On the Listeria protein Lmo2424, the binder covers a patch built mostly of loops and helices. A loop bearing a proline and a methionine runs into one helix. Nearby lie a helical turn with an asparagine and a tyrosine, and a second loop with a threonine and a serine.

Target sequence: MRTAQKKGEDFVVFFFTPMCGSCQIASRLVDVVIEADGIQTEVAKVNLNYVPDIAQSLEITSVPALVKFKNGQPADLSYQLHDATAIFEFLYSE

The binder is an antibody Fv, with the starting sequence: VH: EVQLVQSGPELKKPGASVKVSCKASGYTFTDHDINWVRQAPGQGLEWMGWIIPYDGETTYADDFKGRFVFSLDTSVSTAYLQISSLKAEDTAVYYCERISVEINWGQGTLVTVSS VL: DIQVTQSPSSLSASVGDRVTITCITSTDEDIELNWYQQKPGKVPKLLISGASTLRPGVPSRFSGSGSGTDFTLTISSLQPEDVATYYCLQALGGLNTFGQGTKVEIK

Predicted starting complex, target first:
Amino acid sequence: MRTAQKKGEDFVVFFFTPMCGSCQIASRLVDVVIEADGIQTEVAKVNLNYVPDIAQSLEITSVPALVKFKNGQPADLSYQLHDATAIFEFLYSE
Amino acid sequence: EVQLVQSGPELKKPGASVKVSCKASGYTFTDHDINWVRQAPGQGLEWMGWIIPYDGETTYADDFKGRFVFSLDTSVSTAYLQISSLKAEDTAVYYCERISVEINWGQGTLVTVSS
Amino acid sequence: DIQVTQSPSSLSASVGDRVTITCITSTDEDIELNWYQQKPGKVPKLLISGASTLRPGVPSRFSGSGSGTDFTLTISSLQPEDVATYYCLQALGGLNTFGQGTKVEIK
Repeated sequence: MRTAQKKGEDFVVFFFTPMCGSCQIASRLVDVVIEADGIQTEVAKVNLNYVPDIAQSLEITSVPALVKFKNGQPADLSYQLHDATAIFEFLYSE
Repeated sequence: EVQLVQSGPELKKPGASVKVSCKASGYTFTDHDINWVRQAPGQGLEWMGWIIPYDGETTYADDFKGRFVFSLDTSVSTAYLQISSLKAEDTAVYYCERISVEINWGQGTLVTVSS
Repeated sequence: DIQVTQSPSSLSASVGDRVTITCITSTDEDIELNWYQQKPGKVPKLLISGASTLRPGVPSRFSGSGSGTDFTLTISSLQPEDVATYYCLQALGGLNTFGQGTKVEIK
């Protein structure tokens, strides 16, 4: 994640914590979306507890969360990870 | 400010049922998971499971599959724990816990099961 | 099946002593290990998340370390207000397990 930001890449991060039950559901849905359509966008899964400085700088207030980076910069944030359609729409939105 | 306010203490006989409430405020109720945790008198904490208020999905720890049921009323931002066929060993304080980036605890509800 | 073994079950120490509490899991899978403090008559409070991340407002005398199956909570200089029962919690895949607790008392 930090290296991709420095290189100015486009990528997506899925933030979670192991205590979060809804994160487990959302994580599986992210996998389904990625596998089903052969998504070329990289999605990294990051345990928020190990990156509190990033959580603060991105102003993440809830998990699970998806953050879209464009040119190494945060571009969009979603907490709407309740079904595969919502995740698919976020990943393919501009 | 996030608050979880639980219902008052309960005194029950073996075989009865009890329903503990946990009313949430200060946040969007459907955005964060609710855990239930048990603590018998003089004993340690036991994780009972979680409920996802967005869709009502539940998971129970193995020891709590059966007589323990989590439920919701999202119209009043409230989670419930129902215990049926109460036994003396169900005597405990029951906590609700909100899981997010921050963690918040209810004040606990003492359920006493006695003949 | 996650089993979390916490030791000791109780300890008694003097003010200023270094106190160490251990938590051992039966699995070496990627887990999250959190530490909670429960003072007498109070609700539990999260002290440390992710083995070593100190929560806001928690005194710097508390620290956590470990990985794999072996985890440690350390109080570098025990204070009277640290009298409490301490619990580790293992989280793996949305399933959580508390250790049995360690009661800490002042001599």

Binder residues are marked HC (heavy chain) or LC (light chain) and numbered sequentially along each chain, not by an antibody scheme. Unmarked residues belong to the target. All structures and binding outcomes here are computed, and none has been measured. Each variant is compared with its parent, the best design up to that point.

## LC position 30

LC Asp30→Glu, in CDR-L1, is predicted to have a neutral influence on binding. The mutation keeps the negative charge and adds a methylene group, but neither side chain makes steady contact with the target. The starting design remains the parent.

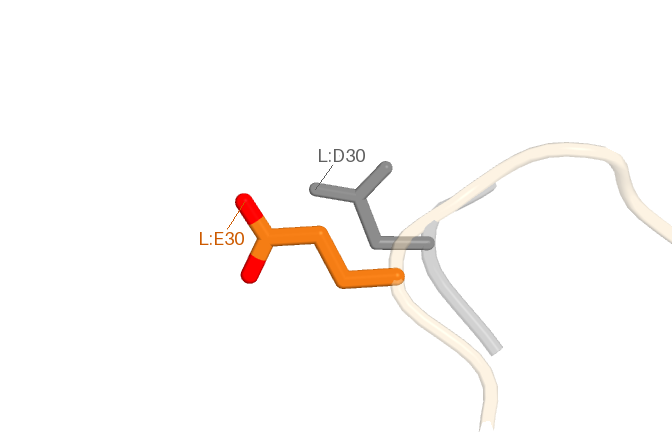
LC Asp30→Glu, with the old side chain gray and the new one orange; target residues, blue in these close-ups, are too distant to be drawn here. Each close-up shows one of several predicted models, with close polar atoms joined by dashes; a bond that most other predictions lack is treated as absent in the text.

## LC positions 30 and 55

With LC Asp30→Glu and LC Arg55→Gln together, the binder is likely on par with the parent in the prediction. LC Glu30 now grazes Phe16, Pro18, Asn47 and Tyr50. In CDR-L2, LC Arg55 only brushes Asn49, and the shorter glutamine loses that touch. Such marginal contacts seem to count for little, and neither mutation is kept.

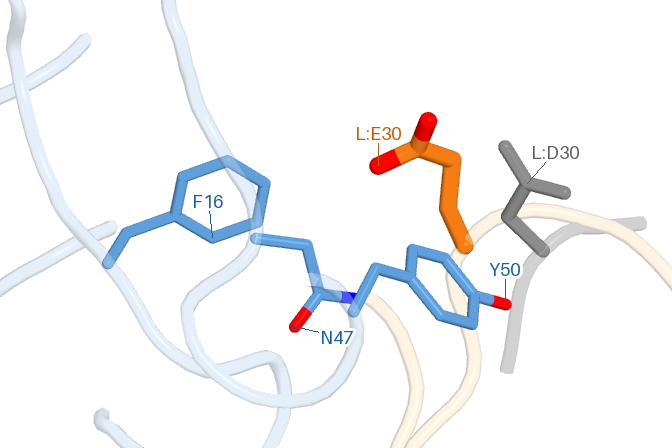
LC Asp30→Glu near Phe16, Asn47 and Tyr50, with the old binder laid onto the new pose.

## HC position 100

Judged against the parent, HC Ser100→Asp in CDR-H3 confers improved predicted binding. The serine hydrogen-bonds to the backbone of Thr61. The aspartate instead rests against Ser62 and hydrogen-bonds to it and to the Val63 backbone, while HC Val101 gains contact with Val63. A carboxylate can accept hydrogen bonds from both hydroxyls and backbone amides, which plausibly suits this loop. The variant becomes the parent.

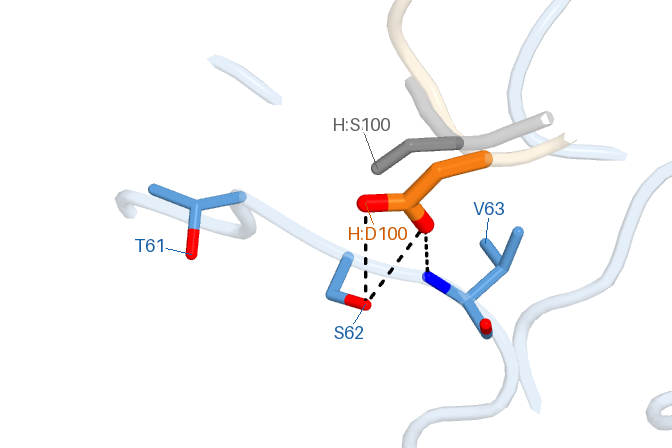
HC Ser100→Asp beside Thr61, Ser62 and Val63.

## HC position 99 and LC position 96

For the variant carrying HC Ile99→Thr and LC Asn96→Leu, the interface is predicted to bind far worse. In the parent, HC Ile99 lies against Met19 and Cys20, and LC Asn96 in CDR-L3 skims Pro18 and Met19. The variant yields no reliable pose, so contacts cannot explain the loss or assign it to either mutation. The parent stands.

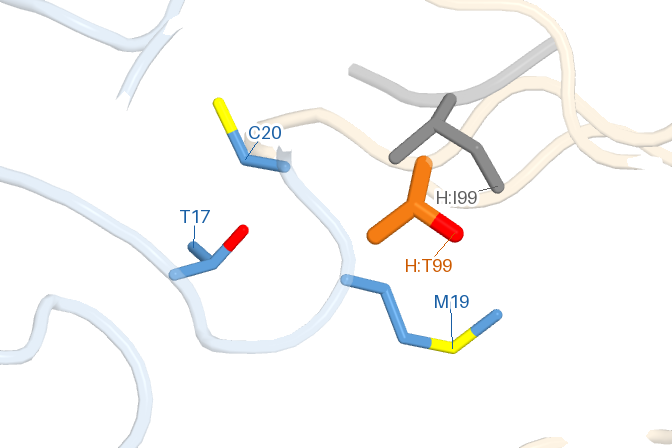
HC Ile99→Thr with Thr17, Met19 and Cys20.

## HC position 57 and LC position 53

As for HC Glu57→Val with LC Thr53→Pro, the modelled binder ends up binding better. In CDR-H2, the valine only grazes Ile25, against which the glutamate packs. In CDR-L2, proline trades the threonine's hydrogen bond to the Asn49 backbone for packing against Asn49 and Tyr50.

Neighbours adjust too: LC Glu32 leaves Asn49 and meets Phe16, LC Asn34 reaches Pro18, and HC Val101 exchanges Val63 for Leu48. Both mutations are carried forward, though this comparison alone cannot divide the credit.

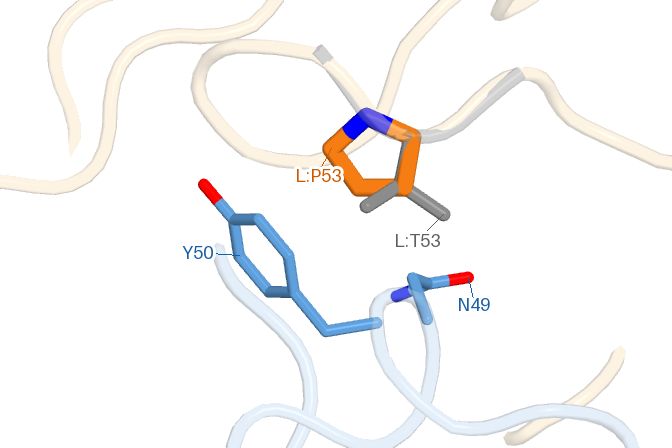
LC Thr53→Pro beside Asn49 and Tyr50, with the old binder laid onto the new pose.

## LC position 53

LC Pro53→Thr, a reversion that leaves HC Val57 in place, is predicted to disfavor binding. The hydrogen bond to the Asn49 backbone returns, but the packing on Asn49 and Tyr50 goes, along with the neighbouring contacts to Phe16, Pro18 and Leu48 just gained. This isolates a benefit of proline, whose rigid, nonpolar ring probably fits this helical turn better than a hydroxyl does. LC Pro53 stays.

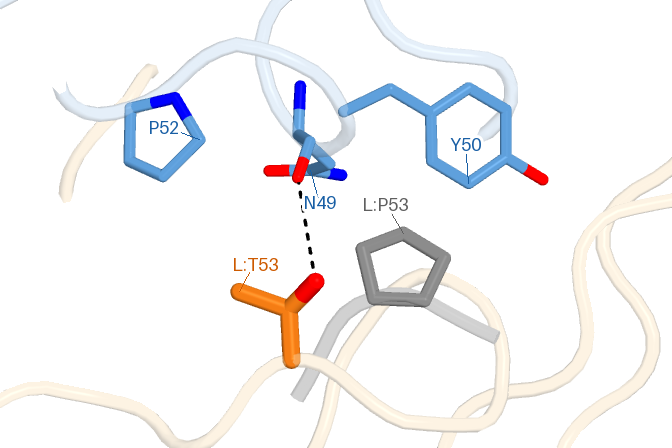
LC Pro53→Thr with Asn49, Tyr50 and Pro52.

## LC position 34

With LC Asn34→Tyr, in CDR-L1, the binder is computed to be looser than the parent. The asparagine lies against Pro18 and Met19. Tyrosine keeps Met19 and hydrogen-bonds to Asn49 but gives up Pro18, while LC Ser49 loses its hydrogen bond to Asn49 and LC Glu32 leaves Phe16. The large ring seems to gain its reach at its neighbours' expense, and it is not retained.

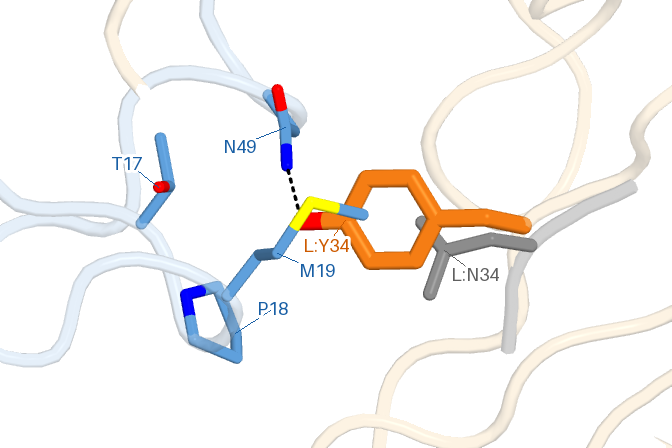
LC Asn34→Tyr among Thr17, Pro18, Met19 and Asn49, with the old binder laid onto the new pose.

## HC positions 52 and 99

Relative to the parent, HC Ile52→Phe with HC Ile99→Thr confers improved predicted binding. In CDR-H2, phenylalanine keeps the isoleucine's contacts with Ser22 and Ile25, and its broader ring extends to His82. The smaller HC Thr99 holds Met19 but releases Cys20, which HC His32 takes up. HC Asn35 now packs against Met19 and hydrogen-bonds to its backbone.

Either mutation may drive the gain, and both enter the parent. Threonine is evidently tolerated here, so the earlier loss may stem from LC Leu96 or from the different background.

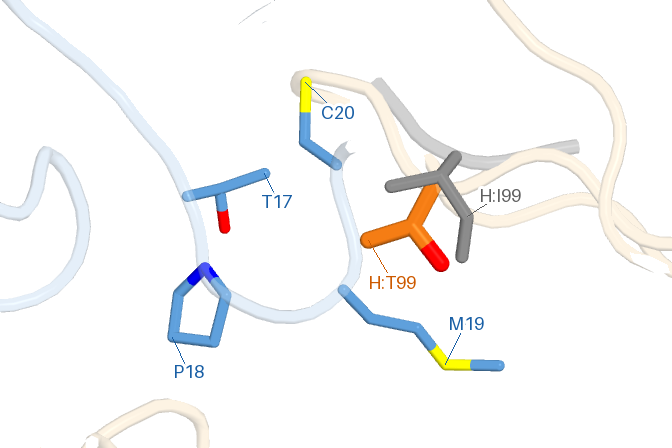
HC Ile99→Thr beside Thr17, Pro18, Met19 and Cys20.

## LC positions 49 and 55

For the LC Ser49→Arg and LC Arg55→Leu variant, the modelled interface binds worse. In this parent both original residues hydrogen-bond to Asn49, and the serine, a framework residue, also bonds through its backbone to Asn47. The new arginine bonds to Thr17 instead, and the leucine finds no steady partner. The pose shifts and HC Asn35 loses Met19. Removing the polar partners of Asn49 may be the cause, and both mutations are dropped.

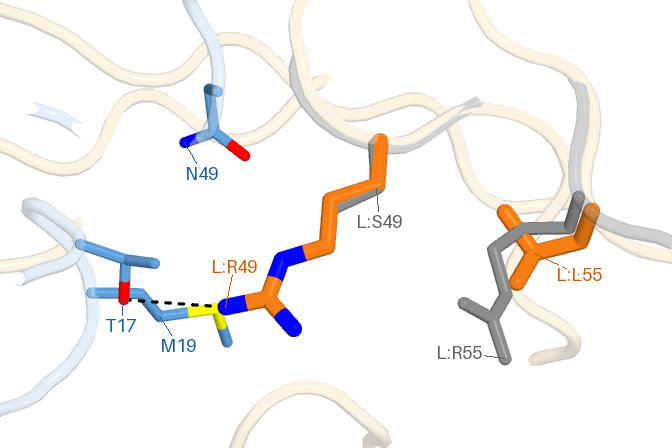
LC Ser49→Arg and LC Arg55→Leu with Thr17, Met19 and Asn49, the old binder laid onto the new pose.

## HC positions 50 and 54

With HC Trp50→Tyr and HC Tyr54→Asn, both in CDR-H2, the binder ends up binding far worse in the prediction. Tryptophan spans Gly21 and Ile25, whereas tyrosine covers only Gly21. Asparagine loses the contact that HC Tyr54 makes with His82. The pose moves, and HC Phe52 leaves Ser22. Broad aromatic cover of the helix and His82 appears important, although the mutations cannot be weighed separately. The parent is unchanged.

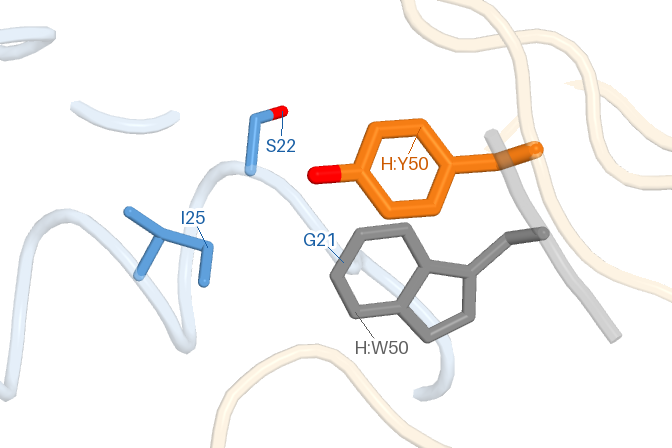
HC Trp50→Tyr beside Gly21, Ser22 and Ile25.

## LC position 51

LC Ala51→Ile, in CDR-L2, has no clear influence on predicted binding. Both residues hydrogen-bond to Tyr50 through their own backbone, so the side chain probably matters little. HC Glu97 loses contact with Met19 at no evident cost. Alanine stays.

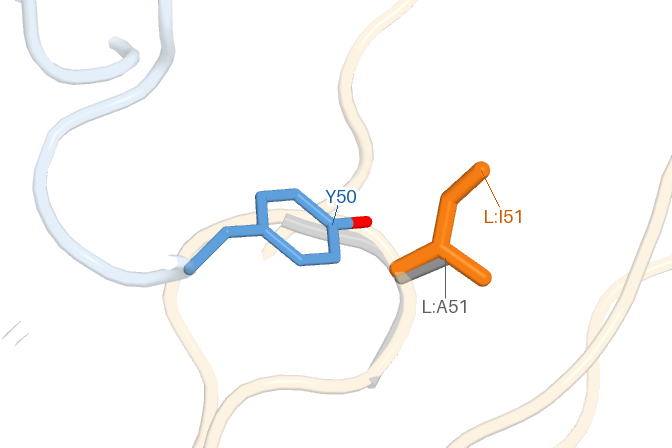
LC Ala51→Ile next to Tyr50.

## HC position 35 and LC position 52

With HC Asn35→Ser and LC Ser52→Phe, the binder is predicted to be far looser than the parent. In CDR-H1, the shorter serine loses both the asparagine's packing on Met19 and its hydrogen bond to that residue's backbone. In CDR-L2, phenylalanine turns a glancing touch on Tyr50 into packing. HC His32 also leaves Cys20, and HC Val101 leaves Thr61. The lost hold on Met19 is a plausible cause, though it is not isolated. Neither mutation is kept.

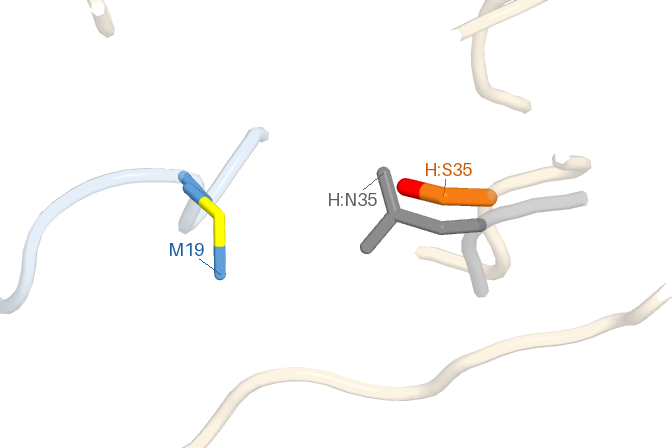
HC Asn35→Ser near Met19.

## HC positions 54 and 101

Judged against the parent, HC Tyr54→Ser with HC Val101→Pro confers greatly diminished predicted binding. The tyrosine normally meets His82, and the valine lies against Thr61 and Ser62. Serine removes a ring and proline constrains the CDR-H3 backbone, but with no dependable pose for the variant, any explanation is conjecture. The parent is retained.

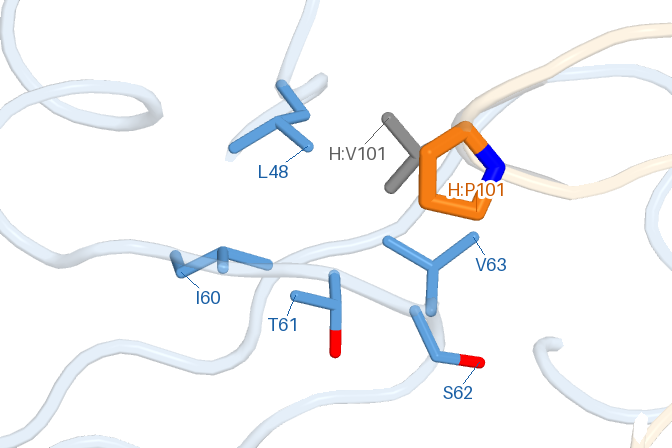
HC Val101→Pro with Leu48, Ile60, Thr61, Ser62 and Val63, the variant laid onto the parent's pose.

## HC position 101

For the HC Val101→Thr variant, the interface is expected to bind far worse. Replacing a methyl with a hydroxyl preserves the packing on Thr61 and Ser62, and adds contact with Val63 and a hydrogen bond to the Thr61 backbone. These local contacts do not explain the loss. Further off, however, HC Asn35 releases Met19 and HC His32 releases Cys20, which suggests that the nonpolar valine helps seat the heavy chain. Valine stays.

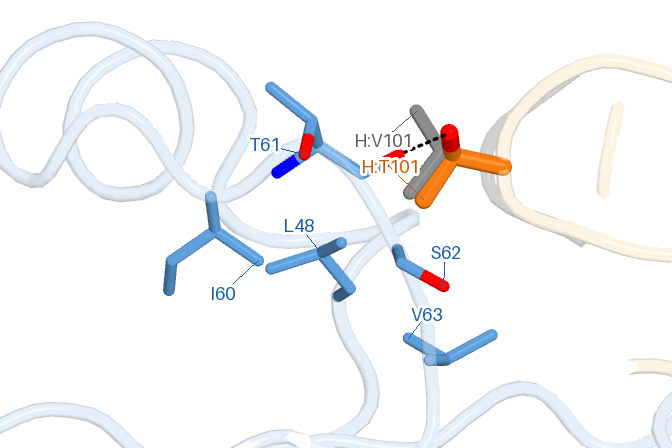
HC Val101→Thr among Leu48, Ile60, Thr61, Ser62 and Val63.

## HC position 99 and LC position 34

As for HC Thr99→Ile with LC Asn34→Phe, the binder ends up with far weaker predicted binding. Isoleucine regains Cys20 alongside Met19, and phenylalanine adds Met19 to the asparagine's contact with Pro18. Yet HC His32 again loses Cys20, and HC Asn35 loses Met19. The extra bulk may crowd this loop, consistent with the earlier result for LC Tyr34, though the isoleucine's share is unknown. Both mutations are discarded.

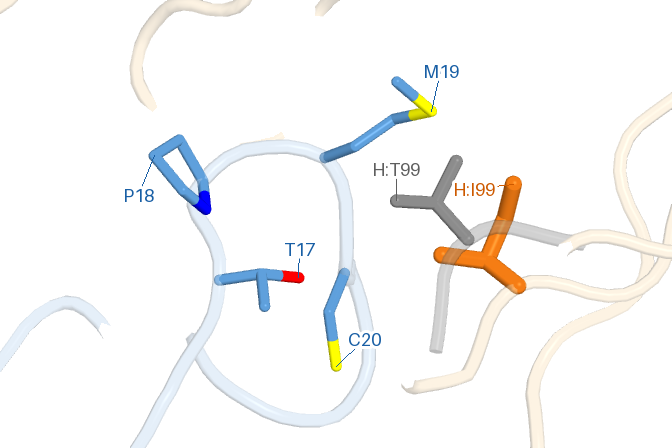
HC Thr99→Ile beside Thr17, Pro18, Met19 and Cys20.

## The resulting design

The best design carries HC Ile52→Phe, HC Glu57→Val, HC Ile99→Thr, HC Ser100→Asp and LC Thr53→Pro. Its interface is modelled with confidence, and it is predicted to bind far better than the starting design.

Final sequence: VH: EVQLVQSGPELKKPGASVKVSCKASGYTFTDHDINWVRQAPGQGLEWMGWIFPYDGVTTYADDFKGRFVFSLDTSVSTAYLQISSLKAEDTAVYYCERTDVEINWGQGTLVTVSS VL: DIQVTQSPSSLSASVGDRVTITCITSTDEDIELNWYQQKPGKVPKLLISGASPLRPGVPSRFSGSGSGTDFTLTISSLQPEDVATYYCLQALGGLNTFGQGTKVEIK

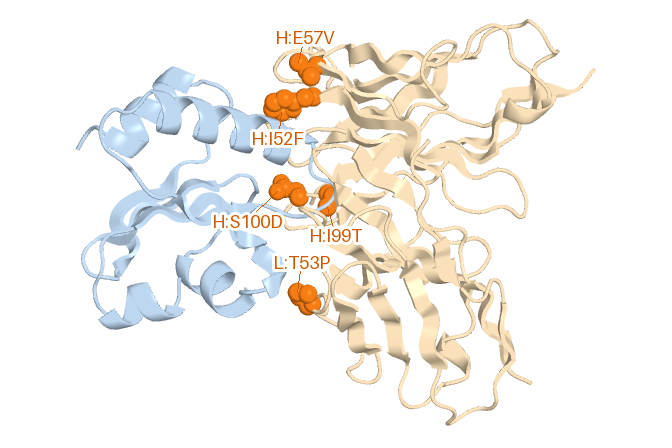
The final complex, with the target pale blue, the binder pale orange and the side chains that differ from the start as orange spheres.

## What the target wants

The predictions favor surrounding Pro18, Met19 and Cys20 with side chains of modest size, including HC Asn35, HC Thr99, LC Asn34 and LC Asn96. The hydrogen bond from HC Asn35 to the Met19 backbone disappears in several variants predicted to bind worse.

At Gly21, Ser22, Ile25 and His82, they favor aromatic cover from HC Trp50, Phe52 and Tyr54, with HC Asp33 supplying hydrogen bonds to the start of the helix. The loop from Thr61 to Val63 suits a carboxylate at HC 100 beside a nonpolar valine at HC 101. Asn49 and Tyr50 suit proline at LC 53, with polar partners for Asn49 at LC 49 and LC 55.

The predictions argue against aromatic bulk at LC 34, shrinking the CDR-H2 rings and placing a hydroxyl at HC 101, although several of these preferences rest on paired mutations. The substitutions tried at LC 30 and LC 51 make little difference. Above all, the models favor preserving the overall fit, since a new hydrogen bond can accompany weaker predicted binding when contacts elsewhere are lost.